Interviewer: How does the starting design, a 67-residue minibinder, sit on its target, the mini-circle protein from the Terrabacteria group?

Target: MSDFPDGTADELELHLRWLAFLRGAVLRKAAGITDEQSRWRPDGKLLPLIGLVNHLTNVERRWIDGGMLGGPAGKSEDEYTPGPELTIDAACTAYRERAAVTDAAVRELHDLTTPCRWGDNTDLRFVLLHLINETARHAGHADAVRELLDGTTGE

Starting binder: SISVDDLSDEERKEIARISQAVDRKLQPAQKKLEDVKENSGDEELIAKLEAIIKILYKMLFILDKND

Computed backbone of the complex, before any changes:
Amino acid sequence: MSDFPDGTADELELHLRWLAFLRGAVLRKAAGITDEQSRWRPDGKLLPLIGLVNHLTNVERRWIDGGMLGGPAGKSEDEYTPGPELTIDAACTAYRERAAVTDAAVRELHDLTTPCRWGDNTDLRFVLLHLINETARHAGHADAVRELLDGTTGE
Amino acid sequence: SISVDDLSDEERKEIARISQAVDRKLQPAQKKLEDVKENSGDEELIAKLEAIIKILYKMLFILDKND
Repeated sequence: MSDFPDGTADELELHLRWLAFLRGAVLRKAAGITDEQSRWRPDGKLLPLIGLVNHLTNVERRWIDGGMLGGPAGKSEDEYTPGPELTIDAACTAYRERAAVTDAAVRELHDLTTPCRWGDNTDLRFVLLHLINETARHAGHADAVRELLDGTTGE
Repeated sequence: SISVDDLSDEERKEIARISQAVDRKLQPAQKKLEDVKENSGDEELIAKLEAIIKILYKMLFILDKND
């Protein structure tokens, strides 16, 4: 499902549809580039496309597996600038695999009011909105980086 | 050109190191809490461990929400 999402009365599924759309926007901008291109940083300051993909993979893991489920949630030092052993293809594969794990965990939890362990008065609804916000912001960053790299535009 | 956030690469690494340190404390504290609940049921120790775990989770929230 790479298209703009259809509406639904099922609030949990609506959140997952929006998240899937935005993940697709990120993945489309990481597609069709070399490993060298995926590591390129405009102006030396912006984050590379592979870093945005790897970061979003780890944001989902930390908030779902850590925040909702109580598992390990440490951030990686090189999350945004992963070492050369991670290829862009492997990063995108890992992101797709993470998306499936996230969505399955969210459906298993199913109650949007399920408390999150992190912060005050946070719950699954908060976490899903956070993931949507993170993914949308970084999709915009990916759009900008890809356009600077080779002129590609659109979502 | 645009910037994703105001952090340098080194600042991101330092935040990650602190996150890892918090996470390393959190996992044993959760296990200890479970052990105390299962074995002794010491209410005062349970309350203290729960308070510590809550603080560690608040630290993880603060460290991660800057993405």

Designer: Every structure and binding outcome here is computed, not measured. The binder's first helix lies along the target loop from P72 to Y80. Its second helix sets F61 against target W63, W118 and F126, and its tail ends with D67 pairing with target R62 and K75.

Interviewer: The first trial makes binder mutations S19N and D64N. S19 hydrogen-bonds to target K75's backbone, while D64 forms a salt bridge with target R62 and a hydrogen bond with W63. Is the variant predicted to bind worse than the start?

Designer: Yes, far worse, with no reliable binding pose. Asparagine may fit poorly where the small serine meets the loop, but the two effects can't be separated.

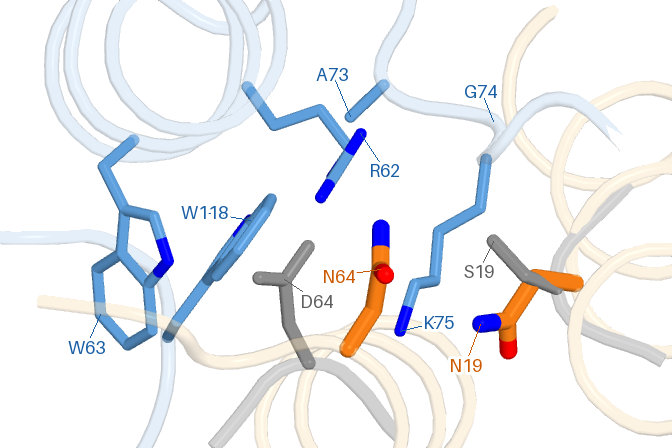
D64N and S19N overlaid on the earlier pose near target R62, W63 and K75, with old side chains gray, new ones orange and target residues blue. Only one of the repeated predictions is pictured each time, with dashes for its possible hydrogen bonds; the description keeps to bonds found in a majority of the models.

Interviewer: V4, in the opening loop, touches target H141, and F61 sits in that aromatic patch. With V4H and F61H, would predicted binding strengthen?

Designer: No, it would weaken sharply, leaving the placement uncertain. Histidine is smaller and more polar than phenylalanine and may suit the patch badly, though V4H could contribute.

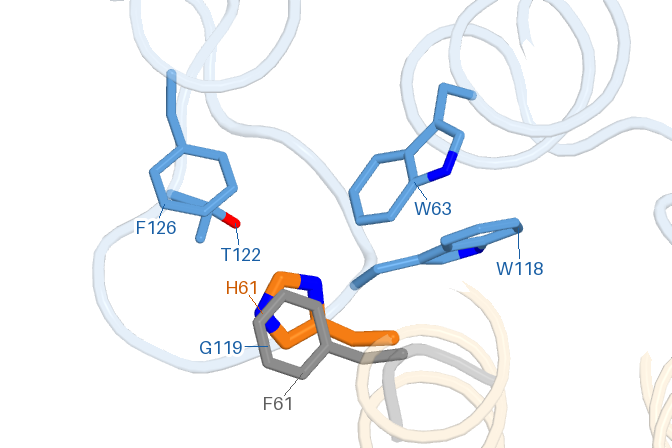
F61H overlaid on the earlier pose near target W63, W118 and F126.

Interviewer: S1 hydrogen-bonds to target D43, and Y57 rests against target R117 and W118. Is the S1T, Y57F variant predicted to be the better binder?

Designer: No, comparable, so the start stays. T1 touches target D43 and K45, and F57 keeps the tyrosine's neighbours, suggesting its hydroxyl adds little.

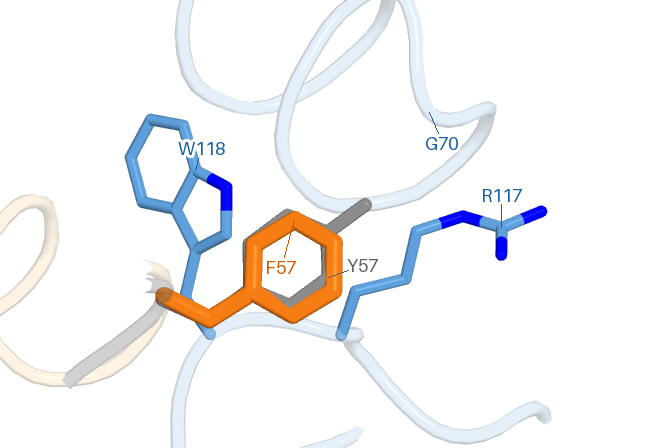
Y57F beside target R117 and W118.

Interviewer: What's the outcome of V4F with L60F? V4 lies by target H141, and L60, on the second helix, leans on target W118.

Designer: A large predicted reduction, with no convincing pose. Either ring could be too bulky for its site.

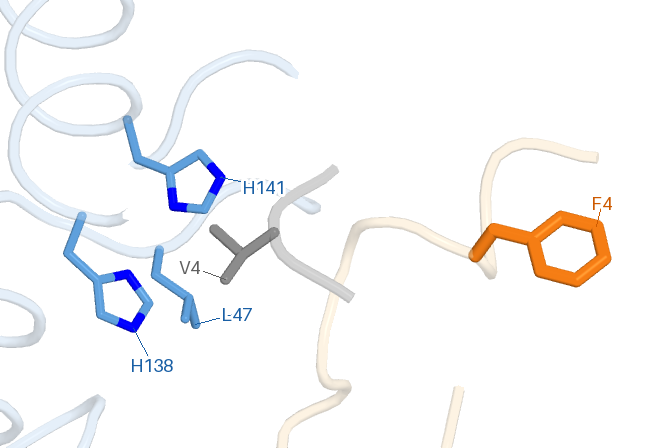
V4F overlaid on the earlier pose near target L47, H138 and H141.

Interviewer: Now L60F, facing target W118, comes with I15Y, at a first-helix position that only grazes target K75. Would that count as affinity maturation?

Designer: No, predicted affinity erodes badly, and the binder has no settled placement. L60F is common to both losses, which suggests a rigid ring fits poorly there.

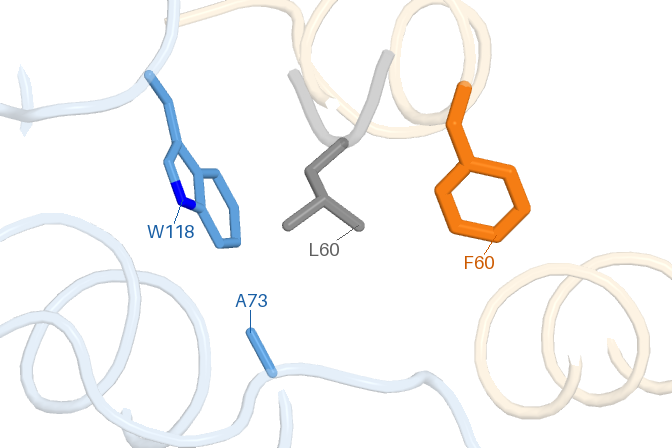
L60F overlaid on the earlier pose near target A73 and W118.

Interviewer: R12 lies against target L47 and Y80, close to the like-charged R41, and Y57 meets target R117 and W118. Do R12A and Y57E reduce the predicted hold?

Designer: Yes, greatly, and no dependable pose emerges. Alanine gives up arginine's long packing surface, which may outweigh any relief from repulsion. The glutamate's share is unknown.

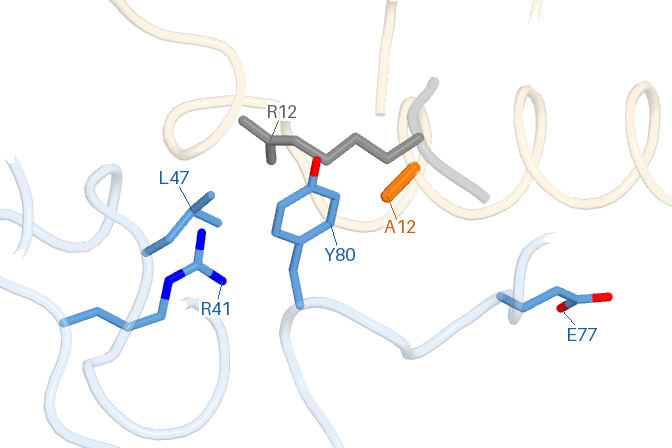
R12A overlaid on the earlier pose near target R41, L47 and Y80.

Interviewer: K13 forms a salt bridge with target D78, and L63's backbone hydrogen-bonds to target K75. Is the K13W, L63H variant worse than the best design so far?

Designer: Yes, it's predicted far worse, with its position unresolved. Tryptophan removes a positive charge beside acidic residues, and histidine might unsettle the end of the second helix.

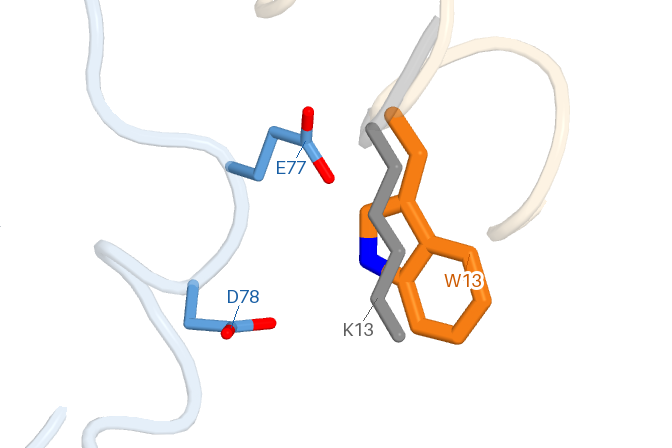
K13W overlaid on the earlier pose near target E77 and D78.

Interviewer: L60 touches target W118, while K65, in the tail, has no steady partner. If the binder carried L60M and K65M, would binding get stronger?

Designer: Yes, predicted binding strengthens, and this becomes the best design so far. M60 touches target A73 as well as W118, and M65 reaches target W63 and H130. Flexible, nonpolar methionines probably mould to this aromatic surface, though neither can take the credit alone.

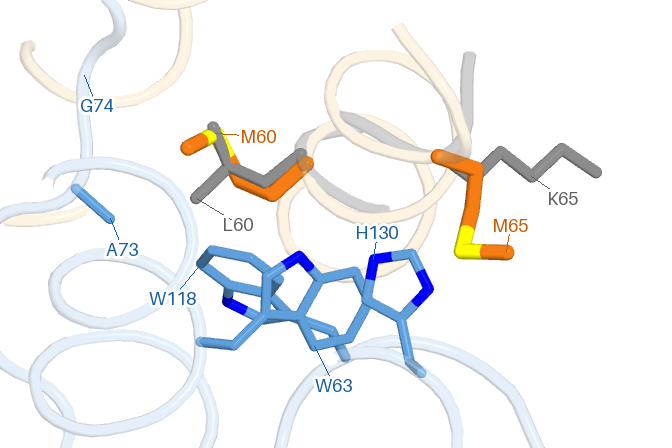
L60M and K65M among target W63, A73, W118 and H130.

Interviewer: With both methionines kept, take D6R and N66E. D6 has no lasting contact, and N66 only brushes target E134. Is this predicted to bind better?

Designer: No, about the same, so neither is kept. Neither new loop residue finds a steady partner, which probably explains why the charge changes matter little.

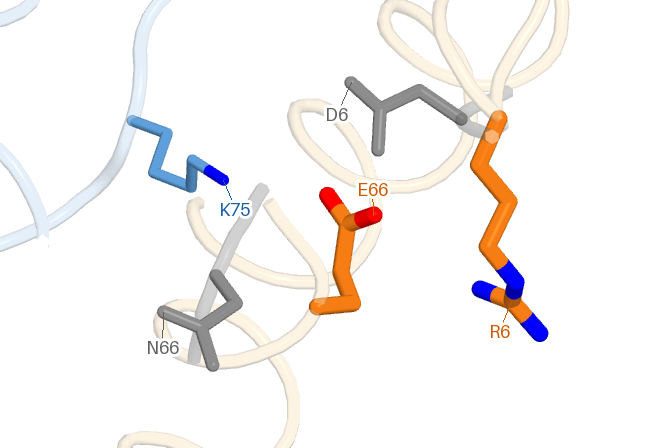
N66E and D6R with target K75, the old binder overlaid on the new pose.

Interviewer: What comes of Y57D and D64E? Y57 touches target R117 and W118, and D64 bonds to target R62 and W63.

Designer: No meaningful predicted shift, so the best design so far stands. D57 keeps both neighbours, and E64 keeps the salt bridge but not the W63 hydrogen bond. Binder Q27 gains a bond to target G71's backbone while some contacts with target K75 go, so the changes may cancel.

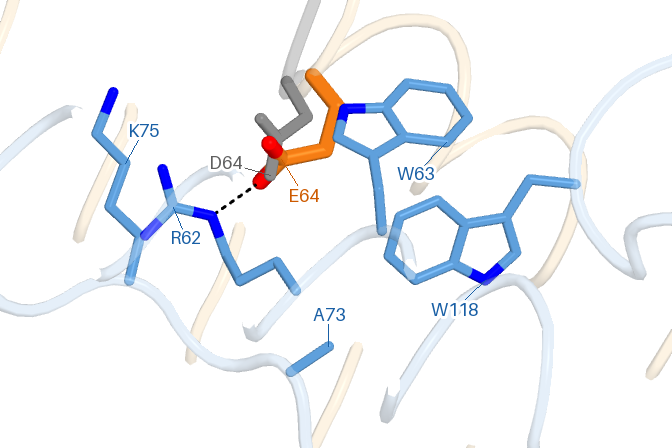
D64E beside target R62, W63 and W118.

Interviewer: S19 hydrogen-bonds to the target backbone at K75, and D23 does so at A73 and G74. Would S19L with D23N mature affinity?

Designer: No, predicted affinity falls. L19 still touches the loop, but its side chain can't hydrogen-bond, and N23 keeps only the bond to A73. Binder L63 also loses its bond to target K75. A looser grip on this backbone is the likely cost.

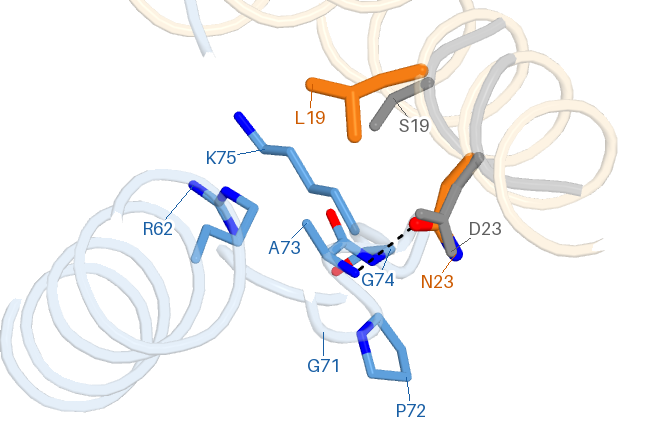
D23N and S19L along target P72, A73, G74 and K75.

Interviewer: Do D6A and L63P loosen the hold? D6 has no regular partner, and L63's backbone bonds to target K75.

Designer: Yes, the predicted hold is far weaker, with no trustworthy pose. Proline lacks the backbone hydrogen that helices use, so it may distort this helix end.

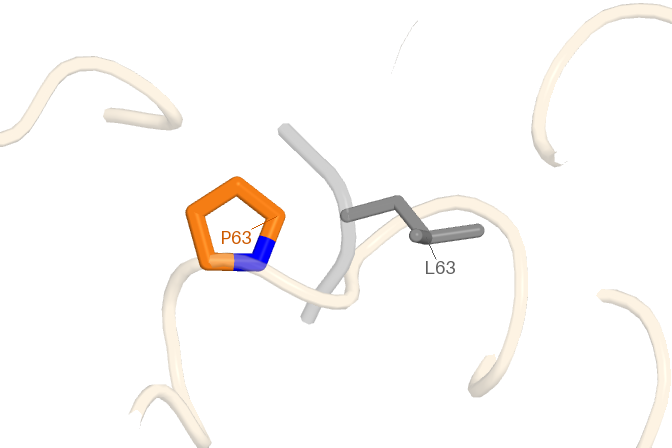
L63P overlaid on the earlier pose.

Interviewer: Q20 hydrogen-bonds to target K75's backbone, and D64 pairs with target R62. Is the Q20D, D64N variant worse at binding?

Designer: No, it's predicted better, and becomes the best design so far. D20 keeps the backbone bond, and N64 hydrogen-bonds to R62 in place of the salt bridge. Binder Q27 gains a bond to target G71, although S19 loses its bond and D23 and M60 lose some packing. These contacts don't clearly explain the gain. D64N also appears in the first trial's loss, so the accompanying mutations seem to matter.

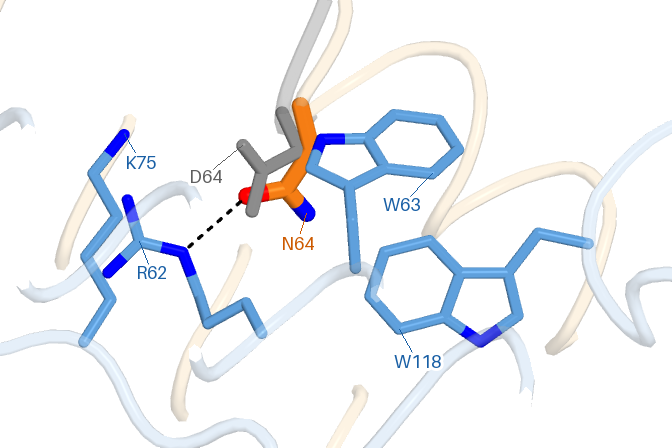
D64N beside target R62, W63 and W118.

Interviewer: Building on that, consider Y57R and D67N. Y57 meets target R117 and W118, and D67 has salt bridges to target R62 and K75. Would binding strengthen?

Designer: No, it's expected to stay about level, and neither is kept. R57 holds both contacts despite R117's like charge, while N67 only skims the target. Removing repulsion from nearby target E134 may offset the lost bridges.

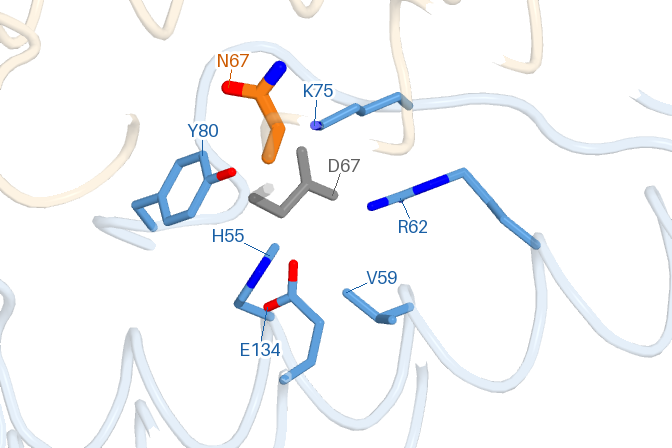
D67N among target H55, R62, K75 and E134.

Interviewer: I18, on the first helix, has no steady contact, and Y57 still rests on target R117 and W118. Is I18E with Y57G predicted better?

Designer: No, comparable, so the design is unchanged. E18 finds no partner, G57 hardly reaches the target, and binder A16 and D20 lose some packing. The ring at 57 appears dispensable.

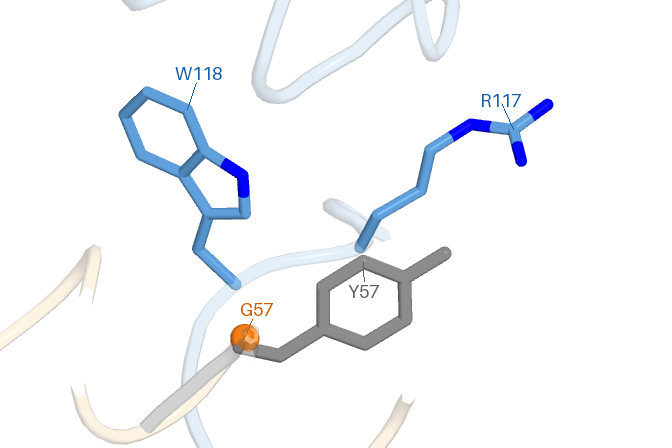
Y57G beside target R117 and W118.

Interviewer: What's the outcome of D23V and L26R? D23 bonds to the backbone of target A73 and G74, and L26 just grazes target W118.

Designer: A large predicted reduction, without a credible pose. Valine's side chain can't make those bonds, though arginine in place of a nonpolar residue might also disturb the binder.

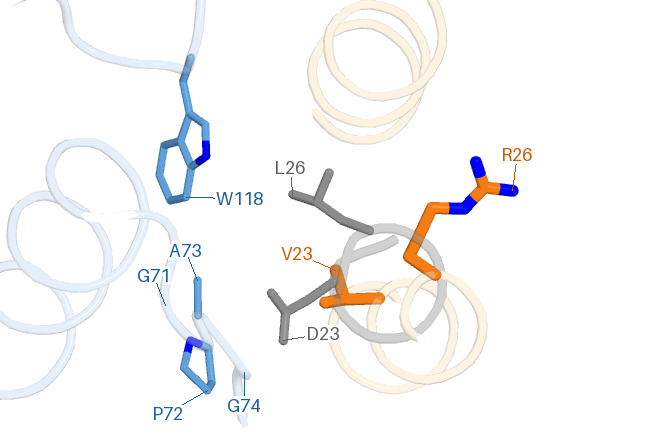
D23V and L26R overlaid on the earlier pose near target A73, G74 and W118.

Interviewer: Which design comes out best overall?

Designer: The one carrying Q20D, L60M, D64N and K65M. It's predicted to bind far better than the start, with a confidently modelled interface.

Final binder: SISVDDLSDEERKEIARISDAVDRKLQPAQKKLEDVKENSGDEELIAKLEAIIKILYKMMFILNMND

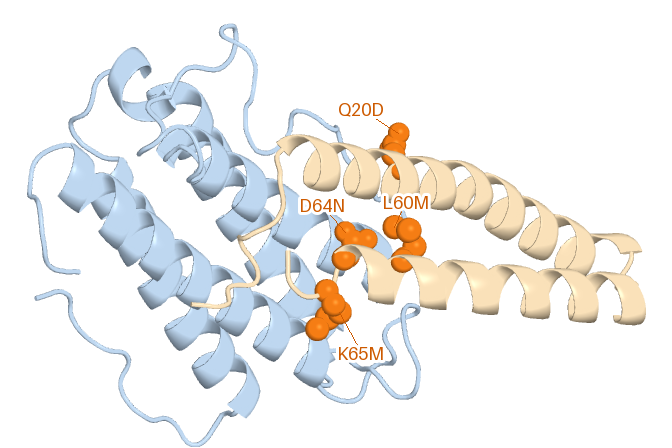
The whole final complex, target pale blue and binder pale orange, with side chains that differ from the start as orange spheres.

Interviewer: What does this target want from a binder?

Designer: The predictions favor nonpolar side chains against target W63, W118, F126 and H130: phenylalanine at binder position 61, with flexible methionines at 60 and 65. Along the target loop, they favor side chains that hydrogen-bond to backbone, as binder D20, D23 and Q27 do, with a small serine at 19. Neutral N64 suits target R62 in that setting. The best design also keeps R12 against target L47 and Y80, K13 and R17 by target E77, and D5 and D9 paired with target R137 and R41. Binder position 57 accepts very different residues, and D67's salt bridges appear optional.

The predictions disfavor variants with rings at binder positions 4 or 60, histidine at 61, histidine or proline at 63, or replacements for R12, S19 or D23. Since the mutations all come in pairs, each of those single-position lessons remains an inference.